# Shaping a minibinder against a Pseudomonas DUF2158 protein

The target was a DUF2158 domain-containing protein from Pseudomonas, or possibly one domain of it: MSNFEKGDLVVLNSGGPVMTVRDVDNDTSDGYSVQVTCDWFDKADQHHTATFNAEMIEKGGSRLRGSTL

The starting design was a 79-residue minibinder: GPEPELSEANLGDLRGMFLNGQHEAILPFIRSLADSEEEAERFKRQLYREVERREGPEARERLVEAMARVEERRRRRAQ

The two are predicted to dock like this:
């Protein structure tokens, strides 16, 4: 079970743009899906935000060089 | 080069967004995959065909109506 935190890089399981987690709503009465709100930019550099069920996304994306060592 | 198509995995996620009522995410995701407006329109039509194939013609009709409402909302916000 993946746990998501604000700032994580994620992608949809099918691929697509790398997104950044903005918020995680873990209030899942009766064990329903965790809601993860993500931000990303499309190829025209337009900003988007959307909320996904946690099972639709996975940790991914690279920050090698330019972000950390 | 050849005109790329949405993968089965991309179609699955988009169909899931439709079924979960996350209609506002569909067009932004398609635009994130497309290199042009023409390609985005083609991807949208591909999604419509997939929803019809998997969920039937009534589901496709609901998706078309949902997308029209999203686009109208965006147009009104541009006023």
């Amino acid at each position: 079970m993946s746990n998501f935190e604000k700032g994580d890089l994620v992608v949809l399981n099918s691929g697509g743009p790398v997104m950044t987690v903005r918020d995680v709503d873990n209030d899942t009465s009766d064990g329903y899906s965790v809601q993860v709100t993500c931000d990303w930019f499309d190829k025209a550099d337009q900003h988007h935000t959307a909320t996904f069920n946690a099972e639709m996304i996975e940790k991914g994306g690279s920050r090698l060089r330019g972000s950390t060592l | 080069g050849p005109e790329p198509e949405l993968s089965e995995a991309n179609l699955g996620d988009l169909r899931g967004m439709f079924l979960n009522g996350q209609h506002e995410a569909i067009l932004p995701f398609i635009r994130s995959l497309a290199d042009s407006e023409e390609e985005a329109e083609r991807f949208k039509r591909q999604l419509y065909r997939e929803v019809e194939r998997r969920e039937g013609p009534e589901a496709r009709e609901r998706l078309v109506e949902a997308m029209a409402r999203v686009e109208e909302r965006r147009r009104r916000r541009a006023q």

The target's site combined strand residues (Leu12, Trp40, Asp42, His48 and Ala50 through Asn53) with a loop from Asn13 to Pro17, Lys43 in another loop and the helical Met56.

The binder's first helix met target Ser14, its second lay against Leu12, Gly16, Pro17, Trp40, Asp42 and His48, and its loops reached Thr51 and Lys43. In each round, a script mutated the best design so far, called the parent. Nothing here was measured; every structure and outcome is a prediction.

## Round 1: p.Pro28Ser

Binder Pro28, in the second helix, rested against target Trp40 and His48. For the p.Pro28Ser variant, predicted binding was stronger than the parent's, and the mutation was kept. Serine retained both contacts and added a hydrogen bond to His48, which proline's side chain cannot make. That probably outweighed the loss of packing between binder Ser32 and target Asp42.

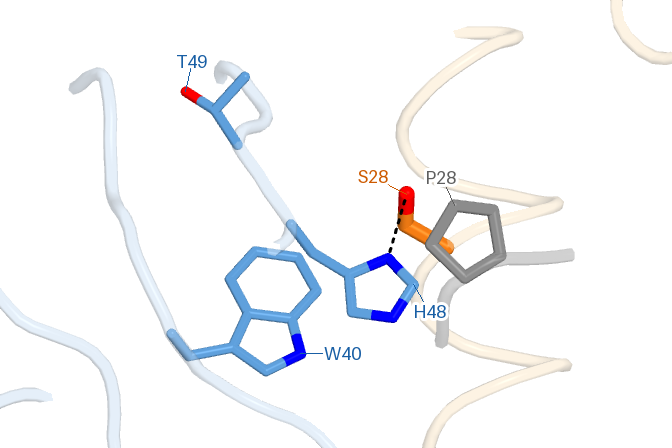
The p.Pro28Ser mutation, with the old side chain in gray, the new one in orange and target Trp40, His48 and Thr49 in blue. In every panel, a dashed line is a polar contact in that particular model; a bond that most other predictions lack is treated as absent in the text.

## Round 2: p.Asp13Thr and p.Asp35Leu

Binder Asp13, in the first helix, hydrogen-bonded to target Ser14 and touched Met56, while the binder's loop residue Asp35 formed a salt bridge with target Lys43. Carrying both mutations, the design was predicted to be a far weaker binder, and it could not be placed reliably. Losing either carboxylate's polar contacts could have been responsible.

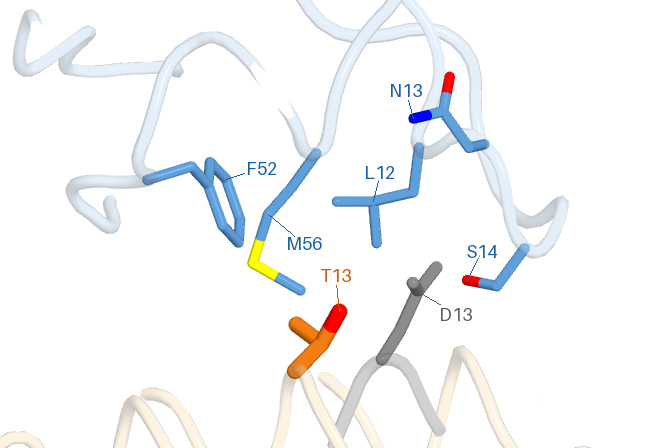
The p.Asp13Thr mutation beside target Ser14, Phe52 and Met56.

## Round 3: p.Ser32Ala

Binder Ser32, in the second helix, sat against target Pro17 and hydrogen-bonded to Trp40. Here p.Ser32Ala sharply lowered predicted binding and left no trustworthy model of the complex. Alanine is serine without the hydroxyl, so the bond to the tryptophan was probably important.

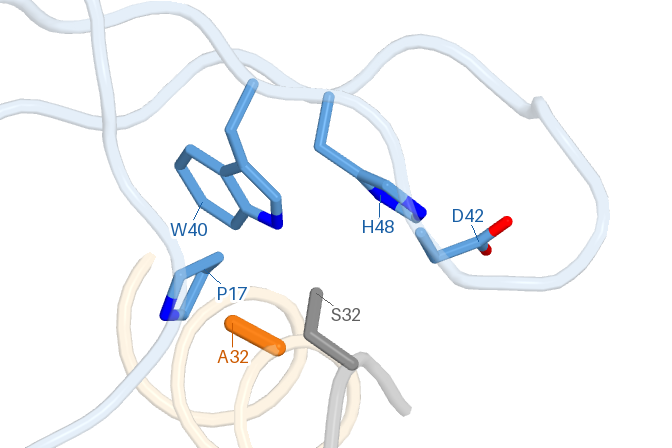
The p.Ser32Ala mutation among target Pro17, Trp40, Asp42 and His48.

## Round 4: p.Leu33Trp

Binder Leu33, in the second helix, hydrogen-bonded to target Lys43 through its backbone. Set against the parent, p.Leu33Trp was predicted to underperform badly. Tryptophan touched target Gly16, but the bond to Lys43 was gone. Any residue here offers the same backbone carbonyl, so the bulky ring may have shifted the helix end out of position.

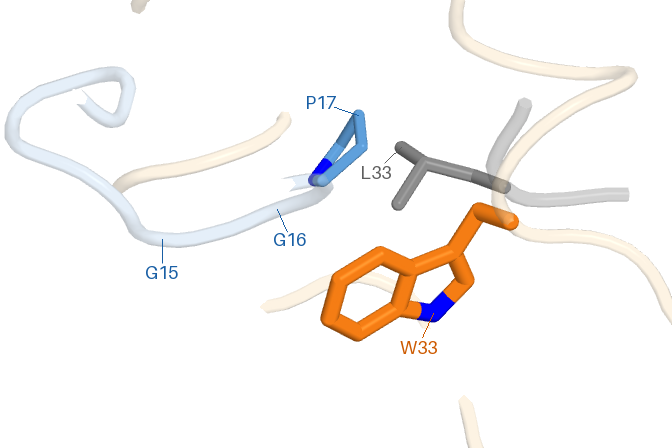
The p.Leu33Trp mutation near target Gly15, Gly16 and Pro17.

## Round 5: p.Gln22Asn

From a binder loop, Gln22 hydrogen-bonded to target Gln35, Asn53 and the Thr51 backbone, and leaned on Phe52. Computed binding after p.Gln22Asn was stronger, making this the new parent. Asparagine, with the same amide on a shorter stem, kept only the bond to Thr51. The contacts alone did not explain the gain.

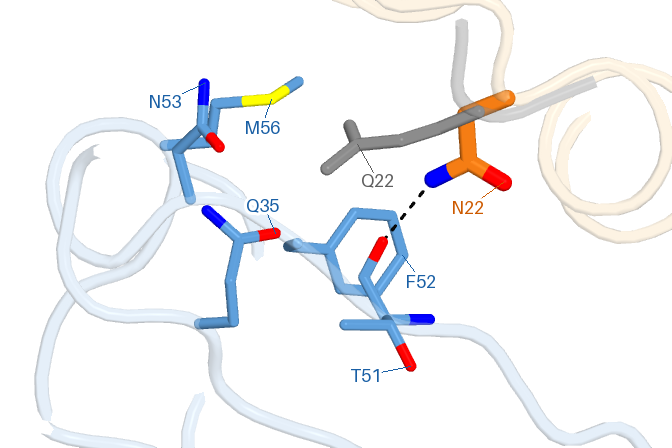
The p.Gln22Asn mutation with target Gln35, Thr51, Phe52 and Asn53.

## Round 6: p.Ser32Leu

Binder Ser32 still touched target Pro17 and bonded to Trp40. With p.Ser32Leu, the binder was expected to bind far less tightly, and no dependable pose emerged. Leucine offers more nonpolar surface than alanine, but it likewise lacks a hydroxyl, the likely problem for both.

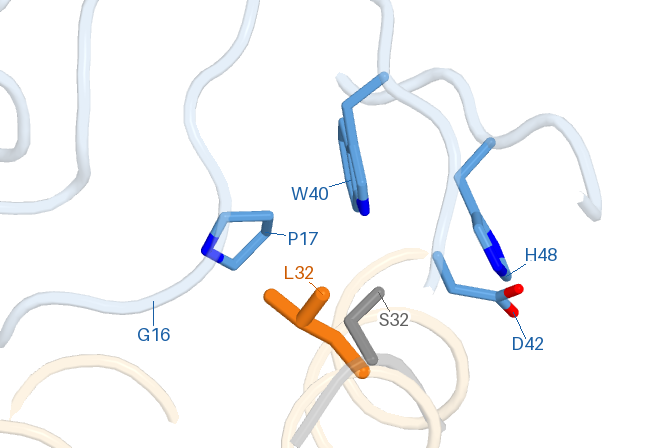
The p.Ser32Leu variant laid onto the parent's pose, near target Pro17 and Trp40.

## Round 7: p.Met17Leu and p.Phe29Leu

Binder Met17, in the first helix, contacted target Leu12, Phe52 and Met56. Binder Phe29, in the second, contacted target Leu12 and Pro17. For the double variant, expected binding was stronger than the parent's, and both mutations went forward.

Leu17 let go of target Leu12, while Leu29 kept its partners and added target Trp40 and Phe52. A branched side chain may have fitted this hydrophobic patch better than a flat ring, though this round could not apportion the credit.

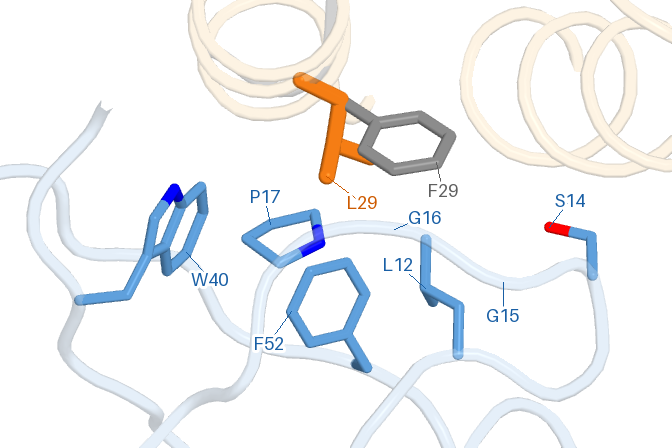
The p.Phe29Leu mutation among target Leu12, Pro17, Trp40 and Phe52.

## Round 8: p.Asn10Ser and p.Ser32Tyr

Binder Asn10, in the first helix, hydrogen-bonded to the backbone and side chain of target Ser14, and binder Ser32 met target Pro17 and Trp40. Carrying these mutations, the design was modelled as a much weaker binder, with no settled position. Tyrosine's hydroxyl probably lay too far out to replace serine's, and shortening residue 10 may also have hurt.

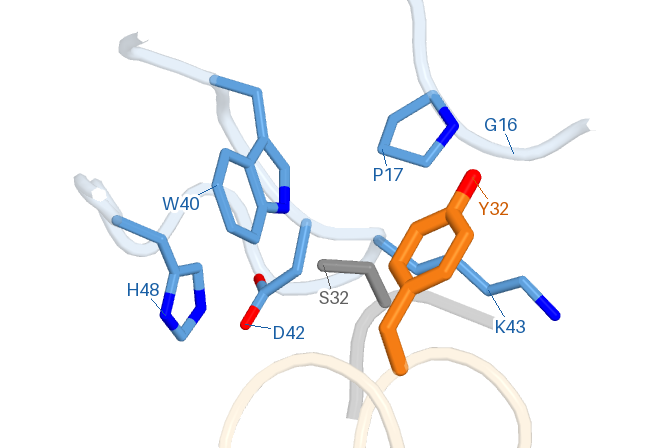
The p.Ser32Tyr mutation near target Pro17, Trp40, Asp42 and Lys43.

## Round 9: p.Asn20Glu

Binder Asn20, in the first helix, only grazed target Asn53. Here p.Asn20Glu kept predicted binding roughly steady, so the parent stayed. Glutamate did form a hydrogen bond to Asn53, but that may have merely repaid the cost of drawing a charged group away from water.

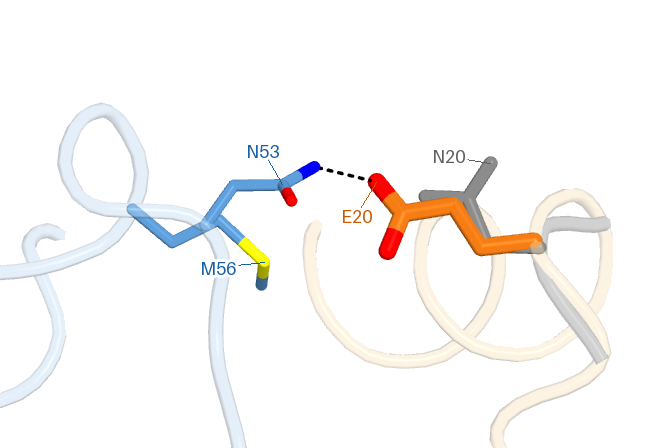
The p.Asn20Glu mutation beside target Asn53 and Met56.

## Round 10: p.Ala34Trp

Ala34, in a binder loop, made glancing contact with target Lys43. Against the parent, p.Ala34Trp underperformed by a wide margin in the prediction. Tryptophan's contact with Lys43 was just as faint, so the interface offered no explanation. The loop itself may have accommodated the large ring poorly.

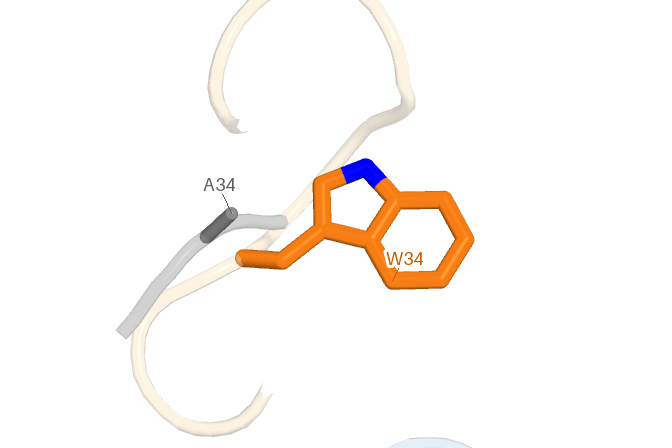
The p.Ala34Trp mutation, with no target residue close enough to draw.

## Round 11: p.Asn10Thr and p.Ser32Phe

Binder Asn10 and Ser32 supplied hydrogen bonds to target Ser14 and Trp40, respectively. Modelled binding after the two mutations was far weaker, and the binder's placement was uncertain. Phenylalanine removed the hydroxyl at position 32, a plausible cause, but threonine's share was unknown.

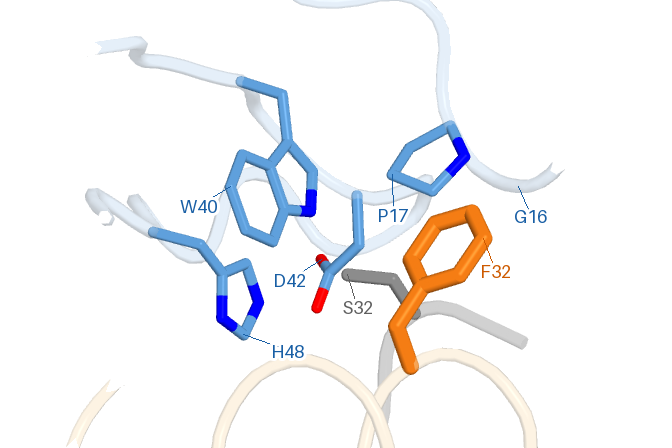
The p.Ser32Phe mutation with target Pro17, Trp40 and His48.

## Round 12: p.Leu29Phe

Binder Leu29 nestled among target Leu12, Pro17, Trp40 and Phe52. With p.Leu29Phe restoring the original residue, the binder was expected to bind less tightly. Phenylalanine again reached only Leu12 and Pro17. Because binder Leu17 stayed in place, this isolated a benefit of leucine at position 29, probably its fit against the target's aromatic rings.

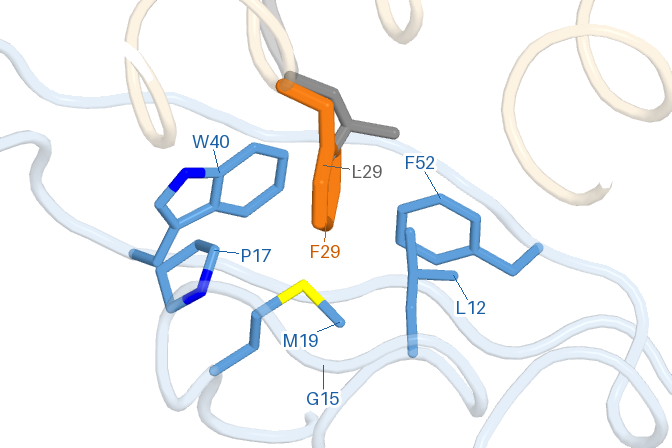
The p.Leu29Phe mutation among target Leu12, Pro17, Trp40 and Phe52.

## Round 13: p.Ala9Gln and p.Ser32Leu

Binder Ala9, in the first helix, lay against target Ser14, while binder Ser32 engaged target Pro17 and Trp40. For this variant, predicted binding was far below the parent's, with no convincing arrangement of the chains. Since p.Ser32Leu alone had done similar damage in round 6, little could be learned about glutamine at position 9.

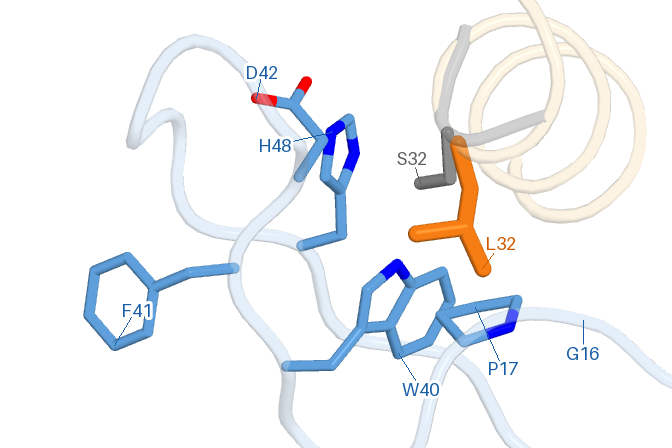
The p.Ser32Leu mutation near target Pro17 and Trp40, with the variant laid onto the parent's pose.

## Round 14: p.Asp13Phe and p.Ser28Val

Binder Asp13 hydrogen-bonded to target Ser14, and binder Ser28 to target His48. Carrying both mutations, the design was predicted to bind much more weakly and could not be positioned with confidence. Neither nonpolar side chain could make those bonds, a likely reason, although their effects were not separated.

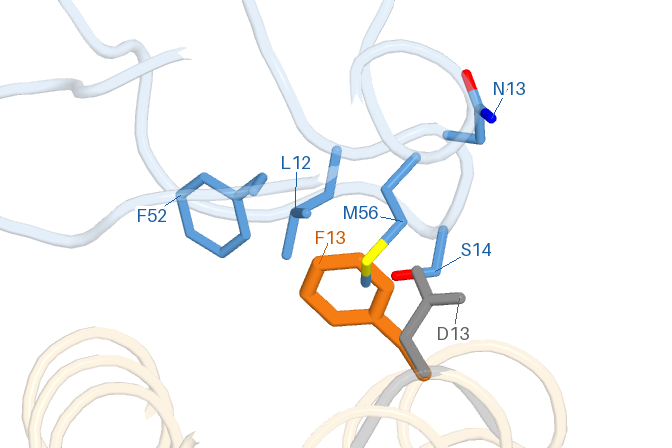
The p.Asp13Phe mutation near target Ser14 and Met56, with the variant laid onto the parent's pose.

## Round 15: p.Arg31Asn

Binder Arg31, in the second helix, brushed target Asp42 and His48. Here p.Arg31Asn left computed binding about level and was not adopted. Asparagine stayed equally peripheral, while binder Asn10 gained a hydrogen bond to the backbone of target Gly15. Arginine's charge apparently contributed little despite the nearby aspartate.

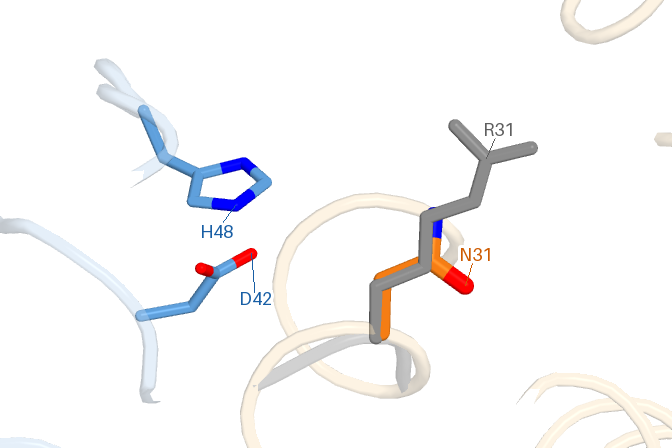
The p.Arg31Asn mutation beside target Asp42 and His48.

## Round 16: p.Leu17His and p.Arg31Leu

Binder Leu17 rested on target Phe52 and Met56, and binder Arg31 skimmed target Asp42 and His48. Compared with the parent, this pair was predicted to fall far short. Histidine kept the same neighbours and Leu31 settled against target His48, but binder Asp13 lost its bond to the backbone of target Ser14. A polar ring on a hydrophobic patch may have disturbed the first helix, though Leu31 could not be ruled out.

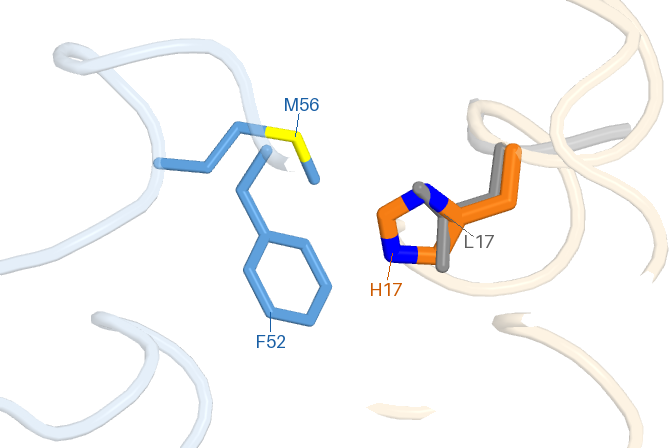
The p.Leu17His mutation against target Phe52 and Met56.

## Round 17: p.Asn10His and p.Asp13Lys

Binder Asn10 and Asp13 both hydrogen-bonded to the backbone and side chain of target Ser14. Predicted binding after these mutations was far weaker, with no reliable bound structure. Larger side chains and a reversed charge at position 13 probably dismantled that polar network.

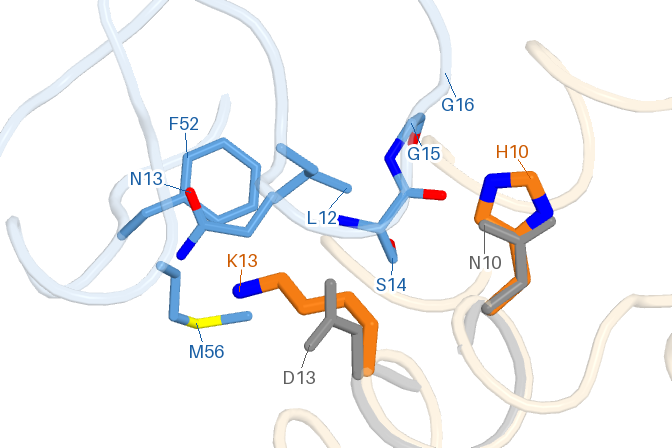
The p.Asn10His and p.Asp13Lys variant laid onto the parent's pose, near target Ser14, Gly15 and Met56.

## Round 18: p.Ala25Thr

Binder Ala25, in the second helix, scarcely reached target Ala50 and Phe52. With p.Ala25Thr, the binder was expected to bind about as tightly, and the parent was retained. Threonine packed against both residues, and binder Asn10 gained a bond to the target's Gly15 backbone. However, binder Asp13 lost its bond to the target's Ser14 backbone, and binder Leu17 left target Phe52. The changes seemed to cancel.

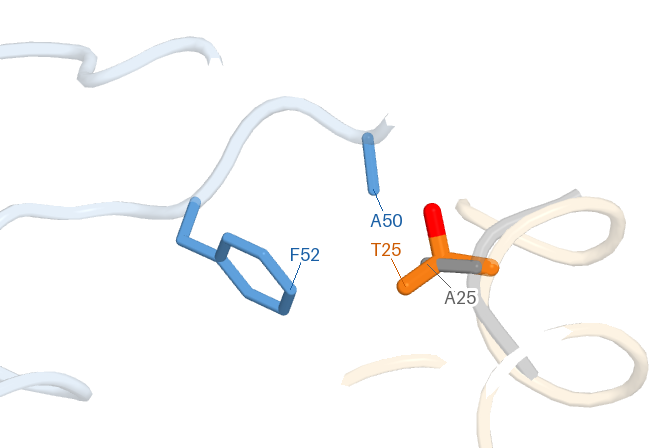
The p.Ala25Thr mutation beside target Ala50 and Phe52.

## Round 19: p.Ala25Val

Binder Ala25 again began at the fringe of target Ala50 and Phe52. For the p.Ala25Val variant, expected binding was weaker than the parent's. Valine gained the same contacts as threonine, and binder Asn10 again bonded to target Gly15. But binder Leu17 and Leu29 both lost target Phe52, and binder Asn22 lost its bond to target Thr51. Either branched residue appeared to crowd its neighbours, valine at greater cost.

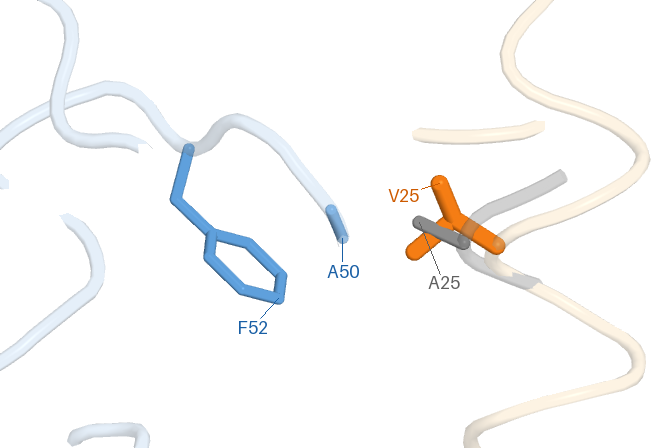
The p.Ala25Val mutation beside target Ala50 and Phe52.

## The final design

The best design was the parent established in round 7, carrying p.Met17Leu, p.Gln22Asn, p.Pro28Ser and p.Phe29Leu. It was predicted to bind far better than the starting design, with a confidently modelled interface.

Final sequence: GPEPELSEANLGDLRGLFLNGNHEAILSLIRSLADSEEEAERFKRQLYREVERREGPEARERLVEAMARVEERRRRRAQ

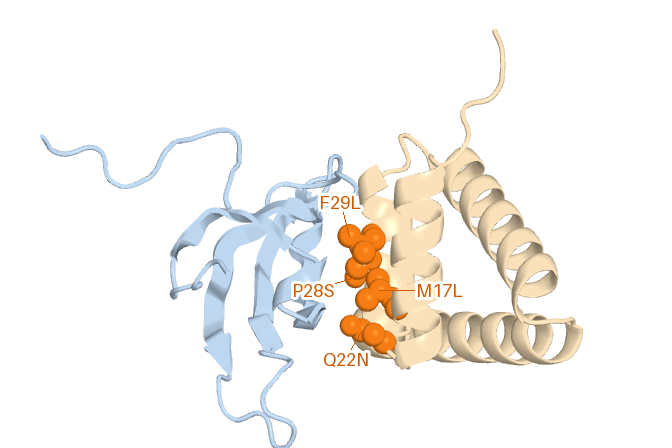
The whole final complex, with the target in pale blue, the binder in pale orange and the side chains that differ from the start as orange spheres.

## What this target wants

The predictions favored compact polar side chains as anchors: binder Asn10 and Asp13 at target Ser14, with binder Ala9 alongside, Asn22 at the target's Thr51 backbone, Ser28 at target His48 and Ser32 at target Trp40. The binder's Leu33 backbone and acidic Asp35 held target Lys43. The case for Ser32 was especially clear, whereas positions 9, 10, 13 and 35 changed only alongside other mutations.

For the hydrophobic patch, the models favored leucine over phenylalanine at binder position 29, where it reached target Leu12, Pro17, Trp40 and Phe52. Binder Leu17 covered target Phe52 and Met56, although its own contribution was never isolated.

The predictions argued against replacing binder Ser32, stripping away the polar partners of target Ser14, or placing tryptophan at binder position 33 or 34 or valine at 25. Extra contacts from binder Glu20 or Thr25 brought no clear predicted gain, so the favored approach was modestly sized side chains that left the existing anchors undisturbed.